The starting design is a nanobody that lies across the strands and neighboring loops of its target, a DUF4232 domain-containing protein from Nocardiopsaceae. All structures and outcomes here are computed, and none has been checked by experiment.

Target sequence: MAAPEQPEDACRPQDVVATVEVDRTDYPAGVSPRITVTVVNTGAQTCTVDVSPESMELRITSGDDRIFSTADCVEGQSRDREQLHRGVPVTRTVEWDRTRSWTDCRDADVAARSGTYVATLHSDYDEGAEQQVFRLN

Starting nanobody: QVQLQESGGGLVQPGGSLRLSCAASGFTSTSYIDSWVRQAPGEGREWVSTIIGRSGSTYYADSVKGRFTIARDNVKNTLYLLMDSLKSDDTAVYYCARYGVFESGKRYWGQGTQVTVSS

In silico complex, binder last:
């Protein structure tokens, strides 16, 4: 991928650090997890990343079961483009209501059970992003 | 009331070393993105280094890689910049800055500490 020359140009994956964190490791009943994706440009040139839920997909799994994805059934074609100035973090926080989402957009309101869950970031920049383990009670 | 306060600046000869400190108080978040940024006279602010989140991953501007080390003591709520092999080009006011990982909003800044590298 060509190096960015203008702020509107896309950041190269090797110039962007993406991380994911959860705000707690253990959630009482009724408490929604807050999960934050952070991106930082470590390259010299200000450049643009898309931090939309489709491009910076947060998946939540339990064992082999896929529970939730921020990319499921997103309405519209919204992009969330941010210019990343060198060293200045950009964050997006998802508050998960503890309900399943579905790739086929079915109209089902299914609560996540008590148990152990893993939040994983999937993006062009997720090499090195450490998954986050948490528990729902 | 949140506060960041830098210290440890001073006059040093080329090739010398300094340790800057940034004491944080009043912050209630569980995870932070902390940075050092410097500003030389008549110039814009220049990013120096960042340490991210509870994992503590660190990143550096090319101009300081191998010479500067960012560190954080979460017990003392203090951010450090260990500066070695100082050059005249490192002369600047050094600021610490903090962003809460789980809070949208303003990045917080300290008041700065002067570092002068001169023979």
């Amino acid at each position: 991928m060509a190096a960015p020359e203008q702020p509107e140009d896309a950041c190269r994956p090797q110039d962007v650090v993406a991380t994911v964190e959860v705000d707690r490791t253990d959630y009482p009943a009724g408490v929604s997890p807050r999960i934050t994706v952070t991106v930082v440009n470590t390259g010299a040139q200000t450049c643009t990343v898309d931090v939309s839920p489709e491009s910076m997909e947060l998946r939540i799994t339990s064992g082999d079961d896929r529970i939730f994805s921020t990319a499921d059934c997103v309405e519209g074609q919204s992009r969330d483009r941010e210019q990343l100035h060198r060293g200045v973090p950009v964050t997006r926080t998802v508050e998960w209501d503890r309900t399943r989402s579905w790739t086929d957009c079915r109209d089902a309101d299914v609560a996540a059970r008590s148990g152990t869950y893993v939040a994983t970031l999937h993006s062009d920049y997720d090499e090195g992003a450490e998954q986050q383990v948490f528990r729902l009670n | 009331q949140v506060q960041l306060q830098e210290s440890g600046g001073g006059l040093v000869q080329p090739g010398g070393s300094l340790r800057l400190s940034c004491a944080a108080s009043g912050f209630t978040s569980t995870s932070y993105i902390d940075s050092w940024v410097r500003q030389a006279p008549g110039e814009g602010r220049e990013w120096v280094s960042t340490i991210i989140g509870r994992s503590g991953s660190t990143y550096y501007a090319d101009s300081v890689k191998g010479r500067f080390t960012i560190a954080r003591d979460n017990v003392k709520n203090t951010l450090y910049l260990l500066m070695d092999s100082l050059k005249s080009d490192d002369t600047a006011v050094y600021y610490c800055a903090r962003y809460g990982v789980f809070e949208s909003g303003k990045r917080y800044w300290g008041q700065g500490t002067q570092v002068t590298v001169s023979s």

Numbering runs sequentially along each chain, without an antibody scheme. The binder's S31 in CDR1, R54 in CDR2 and F102 in CDR3 converge on target E21, while its I33 rests against target T38 and P89. Framework residue W47 leans on the target loop at R86 and G87. This design is the first baseline, which a candidate replaces only by outperforming it.

The first candidate, Y99→L in CDR3, comes out far behind in the prediction. Tyrosine rests against target T91 and hydrogen-bonds to it. Leucine has neither the ring nor the hydroxyl, and the variant cannot be placed reliably, suggesting that the starting design depends on this contact.

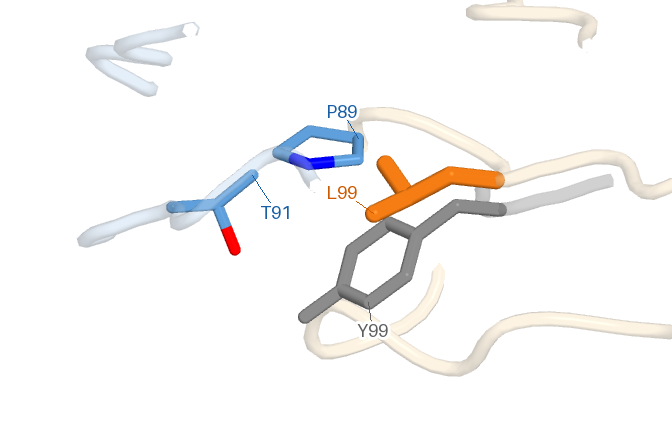
Y99→L near target P89 and T91, with the old side chain gray, the new one orange and target residues blue. These views use one predicted model apiece and draw its polar contacts as dashes; only those that persist from model to model count as bonds in the text.

R54→L in CDR2 is predicted to weaken binding sharply. Arginine forms a salt bridge with target E21 and a hydrogen bond to the backbone of target V22. A leucine side chain can make neither, which probably explains why no convincing complex emerges.

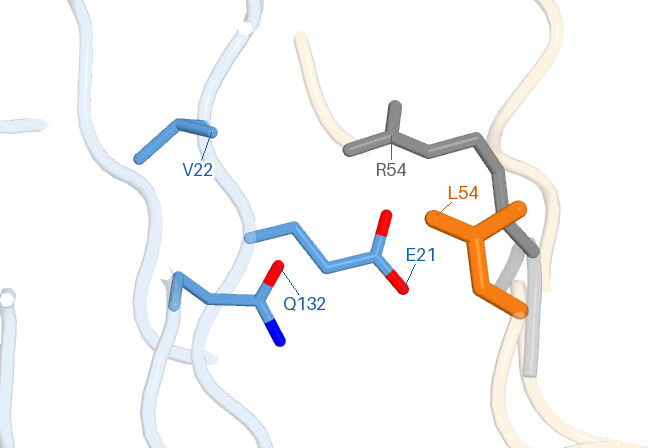
R54→L beside target E21, V22 and Q132.

F102→A underperforms badly in silico. The phenylalanine nestles among target E21, V22, D23, R34 and T36, bridging two strands. Alanine's methyl group would leave most of that surface bare, and the binder's position becomes uncertain.

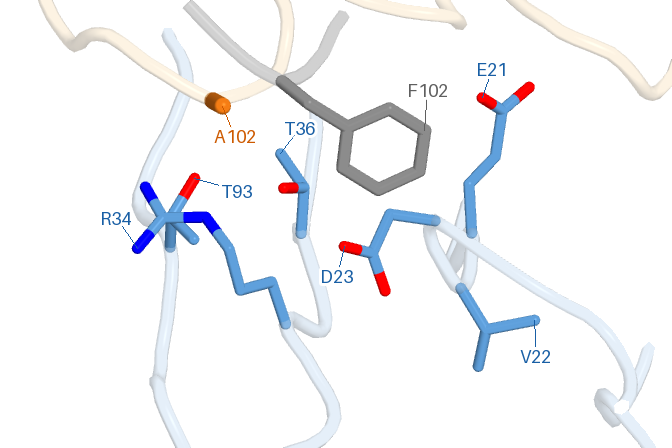
F102→A among target E21, V22, D23, R34 and T36.

I52→F in CDR2 comes out ahead in the prediction. Isoleucine only grazes target T19 and V40, whereas phenylalanine settles against both and reaches V17. Covering this largely nonpolar patch seems to outweigh the loss of a backbone hydrogen bond from binder R54 to target E21. The change joins the baseline.

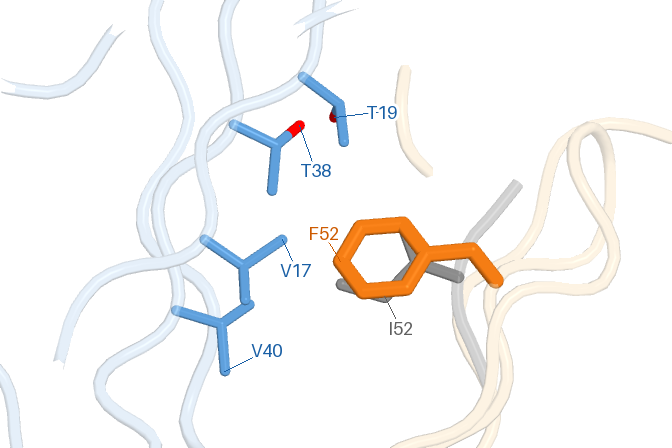
I52→F with target V17, T19, T38 and V40.

T50→D/Y59→L/F102→A is expected to reduce affinity greatly. In the baseline, T50 skims target G87 and Y59 lies against target V17 and T42, but the variant has no dependable placement. F102→A was damaging alone and may be explanation enough, so the other changes cannot be judged.

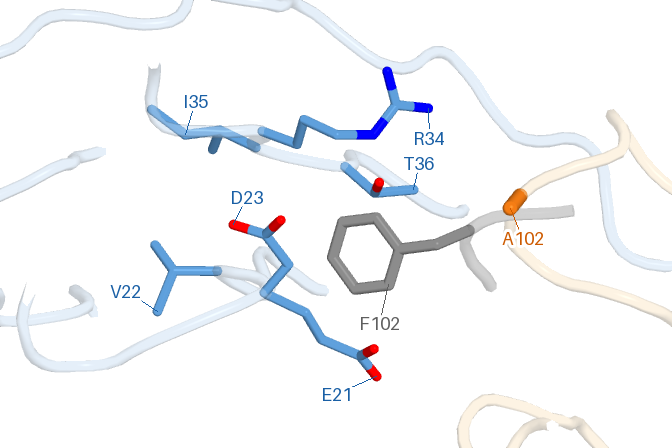
The F102→A change in this combination, with target E21, V22, D23, R34, I35 and T36.

S31→G/S35→N/R107→F falls far behind in the prediction. Glycine gives up serine's hydrogen bond to target E21, and N35 finds no lasting partner. F107 meets target P89, but binder I33 loses its own contact there, and binder V101 slips off target E21. The cost cannot be assigned to any one change.

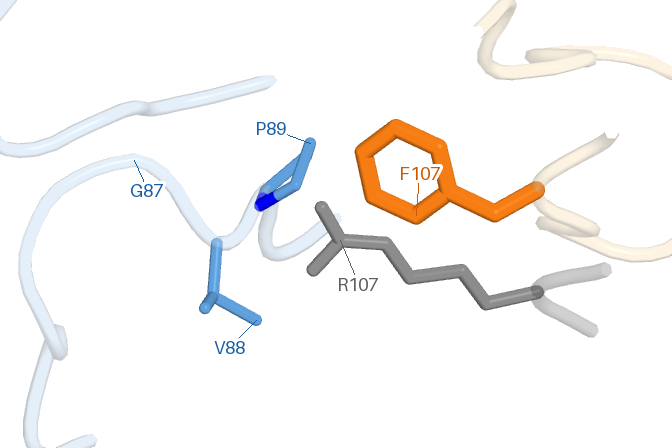
R107→F beside target G87, V88 and P89.

With F52→S, predicted binding is much weaker. A small polar serine replaces the ring covering target V17, T19 and V40, and the binder no longer docks convincingly. This patch appears to need nonpolar bulk.

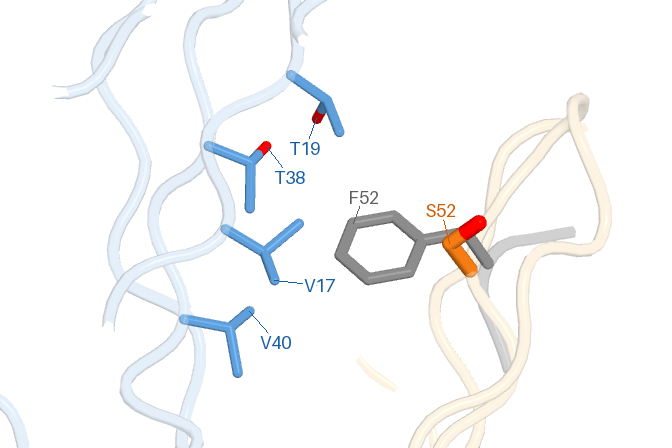
F52→S laid onto the baseline pose, with target V17, T19, T38 and V40.

S104→G in CDR3 outperforms the baseline in silico and is carried forward. Both residues merely brush target T91, so direct contact does not explain the gain. Elsewhere, binder F102 picks up target I35, and binder Y99 stops resting on target T91. Glycine's backbone freedom may let the loop settle differently.

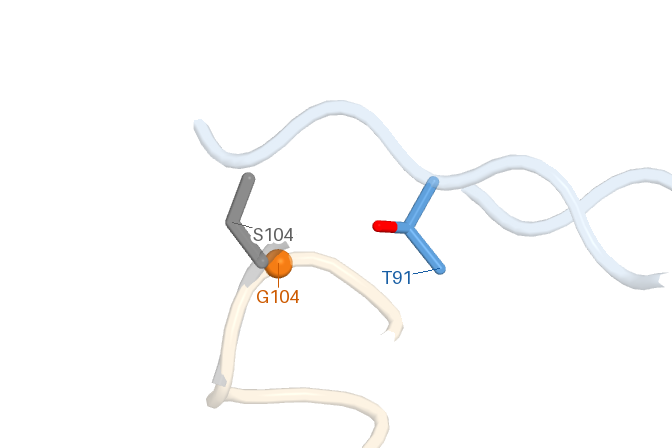
S104→G near target T91.

F52→I/S55→R/Y99→L is predicted to strengthen binding, and all three changes enter the baseline. R55 makes a salt bridge with target E130, where serine had no stable contact. I52 keeps only target T19 from the patch that phenylalanine covered, and L99 takes over tyrosine's contact with target P89. Backbone hydrogen bonds return from binder R54 to target E21 and from binder V101 to target T36, while binder R107 bonds to the backbone of target G87.

No single change can take the credit. Y99→L was very costly in the starting design, so its effect apparently depends on context, perhaps because tyrosine has by now lost its hold on target T91.

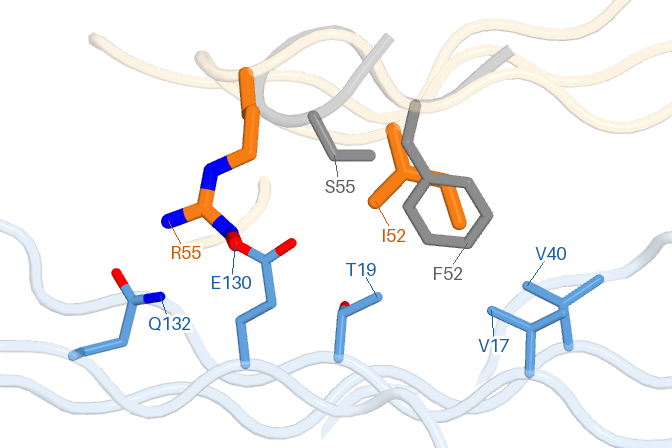
F52→I and S55→R with target V17, T19, V40, E130 and Q132.

I52→T underperforms by a wide margin in silico. Threonine is branched like isoleucine, but smaller and more polar. It probably offers too little nonpolar surface where isoleucine meets target T19, and the modelled complex is no longer trustworthy.

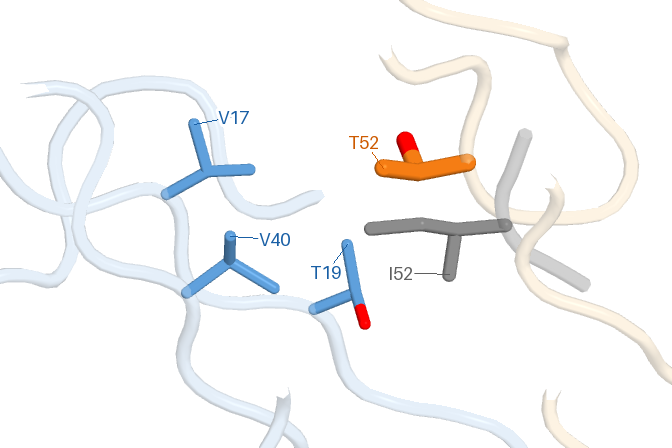
I52→T facing target V17, T19 and V40.

For G53→Y in CDR2, a large drop in affinity is expected. Glycine sits just within reach of target E21, and with tyrosine no clear binding mode appears. The ring may not fit, or the loop may need glycine's flexibility to position its neighbor R54.

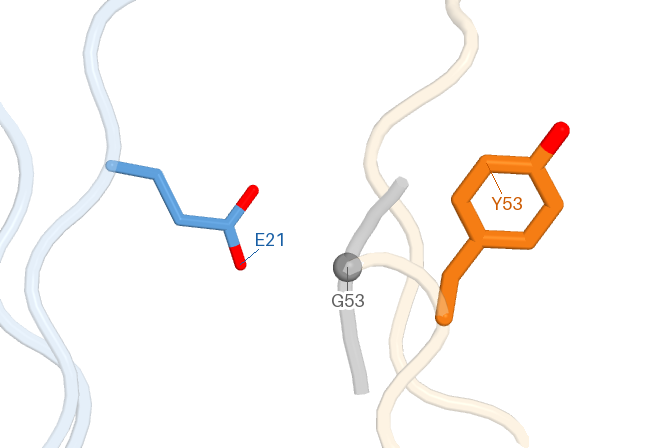
G53→Y next to target E21.

F102→H comes out about level in the prediction, so the baseline keeps phenylalanine. Histidine covers much of the same site and adds hydrogen bonds to target E21, T36 and the V22 backbone. However, it no longer presses against target R34, and binder V101 loses its backbone bond to target T36. Either flat ring seems to serve, with no net benefit from the added polarity.

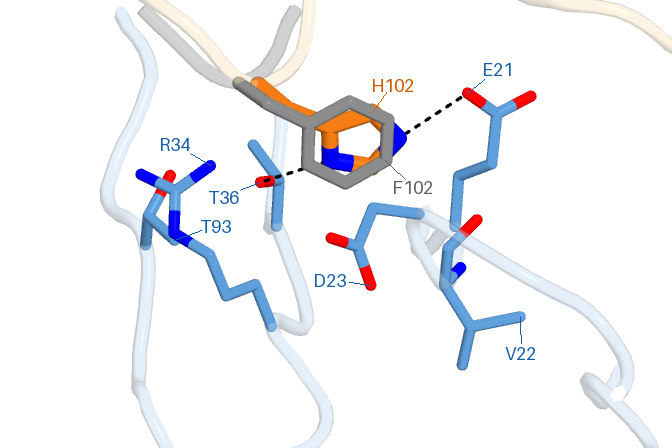
F102→H among target E21, V22, D23, R34 and T36.

R55→G leaves predicted binding essentially unchanged and is not adopted. The salt bridge to target E130 disappears, and glycine puts nothing in its place. That charge pair apparently contributes little, as is common when water competes for both partners.

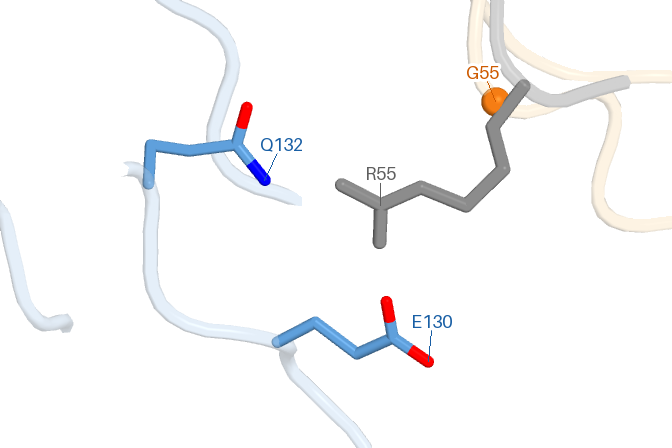
R55→G near target E130 and Q132.

R54→L, now made on the current baseline, comes out far behind in the prediction. Without arginine's links to target E21 and V22, the binder again lacks a well-defined position. The arginine next door at 55 does not appear to compensate.

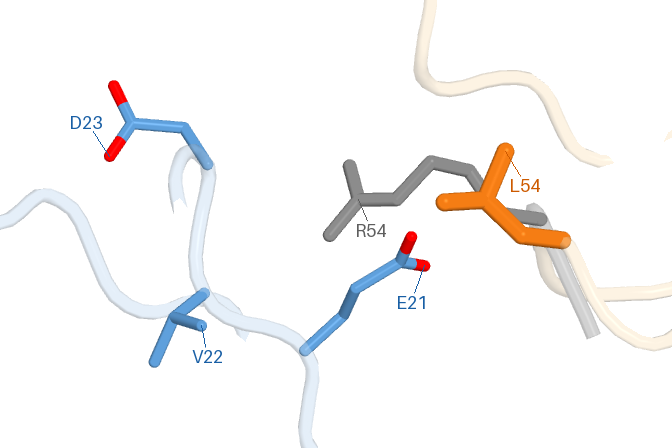
R54→L laid onto the baseline pose, with target E21, V22 and D23.

V101→N in CDR3 is expected to reduce affinity steeply. Asparagine keeps the backbone bond to target T36 and adds hydrogen bonds to target E21 and T38, but loses valine's snug fit against E21 and T36. The new bonds probably fail to repay both that loss and the cost of stripping water from an amide.

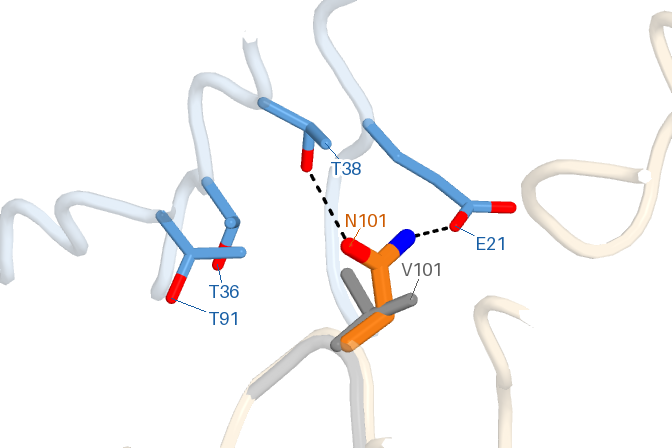
V101→N with target E21, T36, T38 and T91.

R54→S/R55→S/R107→W underperforms severely in silico. It removes the arginines that engage target E21, E130 and the G87 backbone, leaving no credible docked arrangement. Given the leucine results, position 54 is a likely culprit, though this candidate does not isolate it.

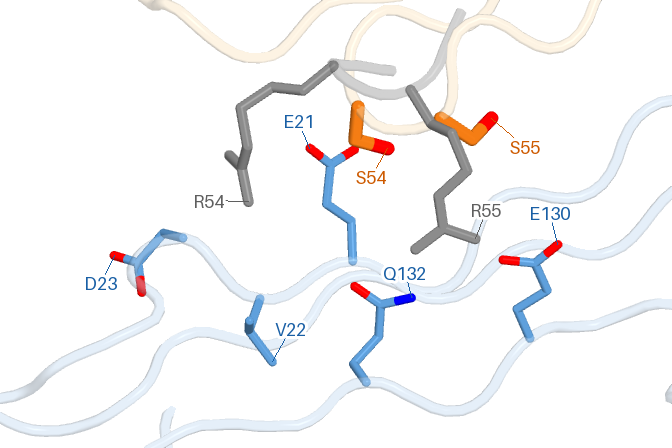
R54→S and R55→S laid onto the baseline pose, with target E21, V22, D23, E130 and Q132.

R54→S alone is predicted to weaken binding greatly. Serine hardly reaches target E21, so the salt bridge and the bond to target V22 vanish, and binder V101 also loses its backbone bond to target T36. This change could by itself account for the preceding result.

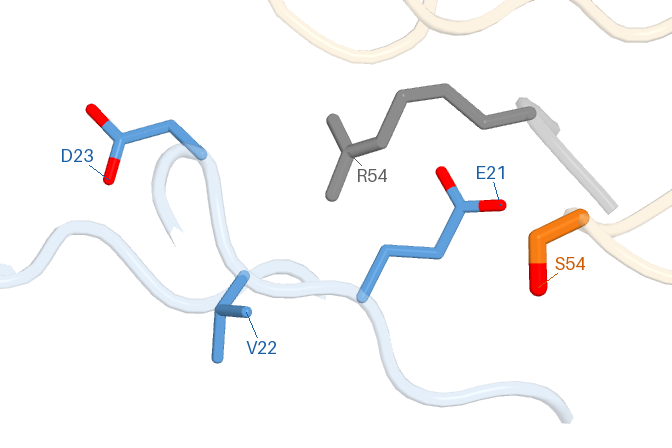
R54→S beside target E21, V22 and D23.

The best design overall carries S55→R/Y99→L/S104→G, with position 52 back at its original isoleucine. It comes out far ahead of the start in the prediction, and its interface is modelled with confidence.

Final nanobody: QVQLQESGGGLVQPGGSLRLSCAASGFTSTSYIDSWVRQAPGEGREWVSTIIGRRGSTYYADSVKGRFTIARDNVKNTLYLLMDSLKSDDTAVYYCARLGVFEGGKRYWGQGTQVTVSS

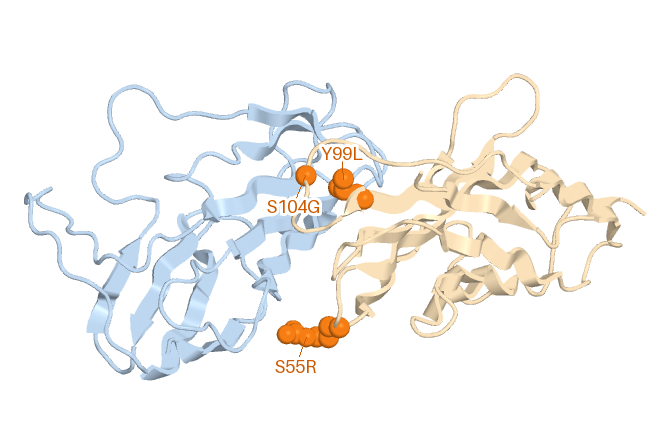
The whole final complex, with the target pale blue, the binder pale orange and the side chains that differ from the start as orange spheres.

The predictions favor a binder built around target E21 and the strand carrying R34 and T36. On the binder, that means arginine at 54 to pair with the glutamate, a flat ring such as phenylalanine or histidine at 102, and nonpolar valine at 101. Position 52 needs a hydrophobic side chain facing target T19: isoleucine serves, though phenylalanine does better in the direct comparison. Glycine is favored at 53 and 104, position 55 is forgiving, and leucine at 99 is tolerated only alongside other changes.

They argue against replacing R54, shrinking 102 to alanine, adding bulk at 53, or putting small polar residues at 52 or 101. On this surface, extra hydrogen bonds are not expected to enhance affinity when they come at the expense of a close fit.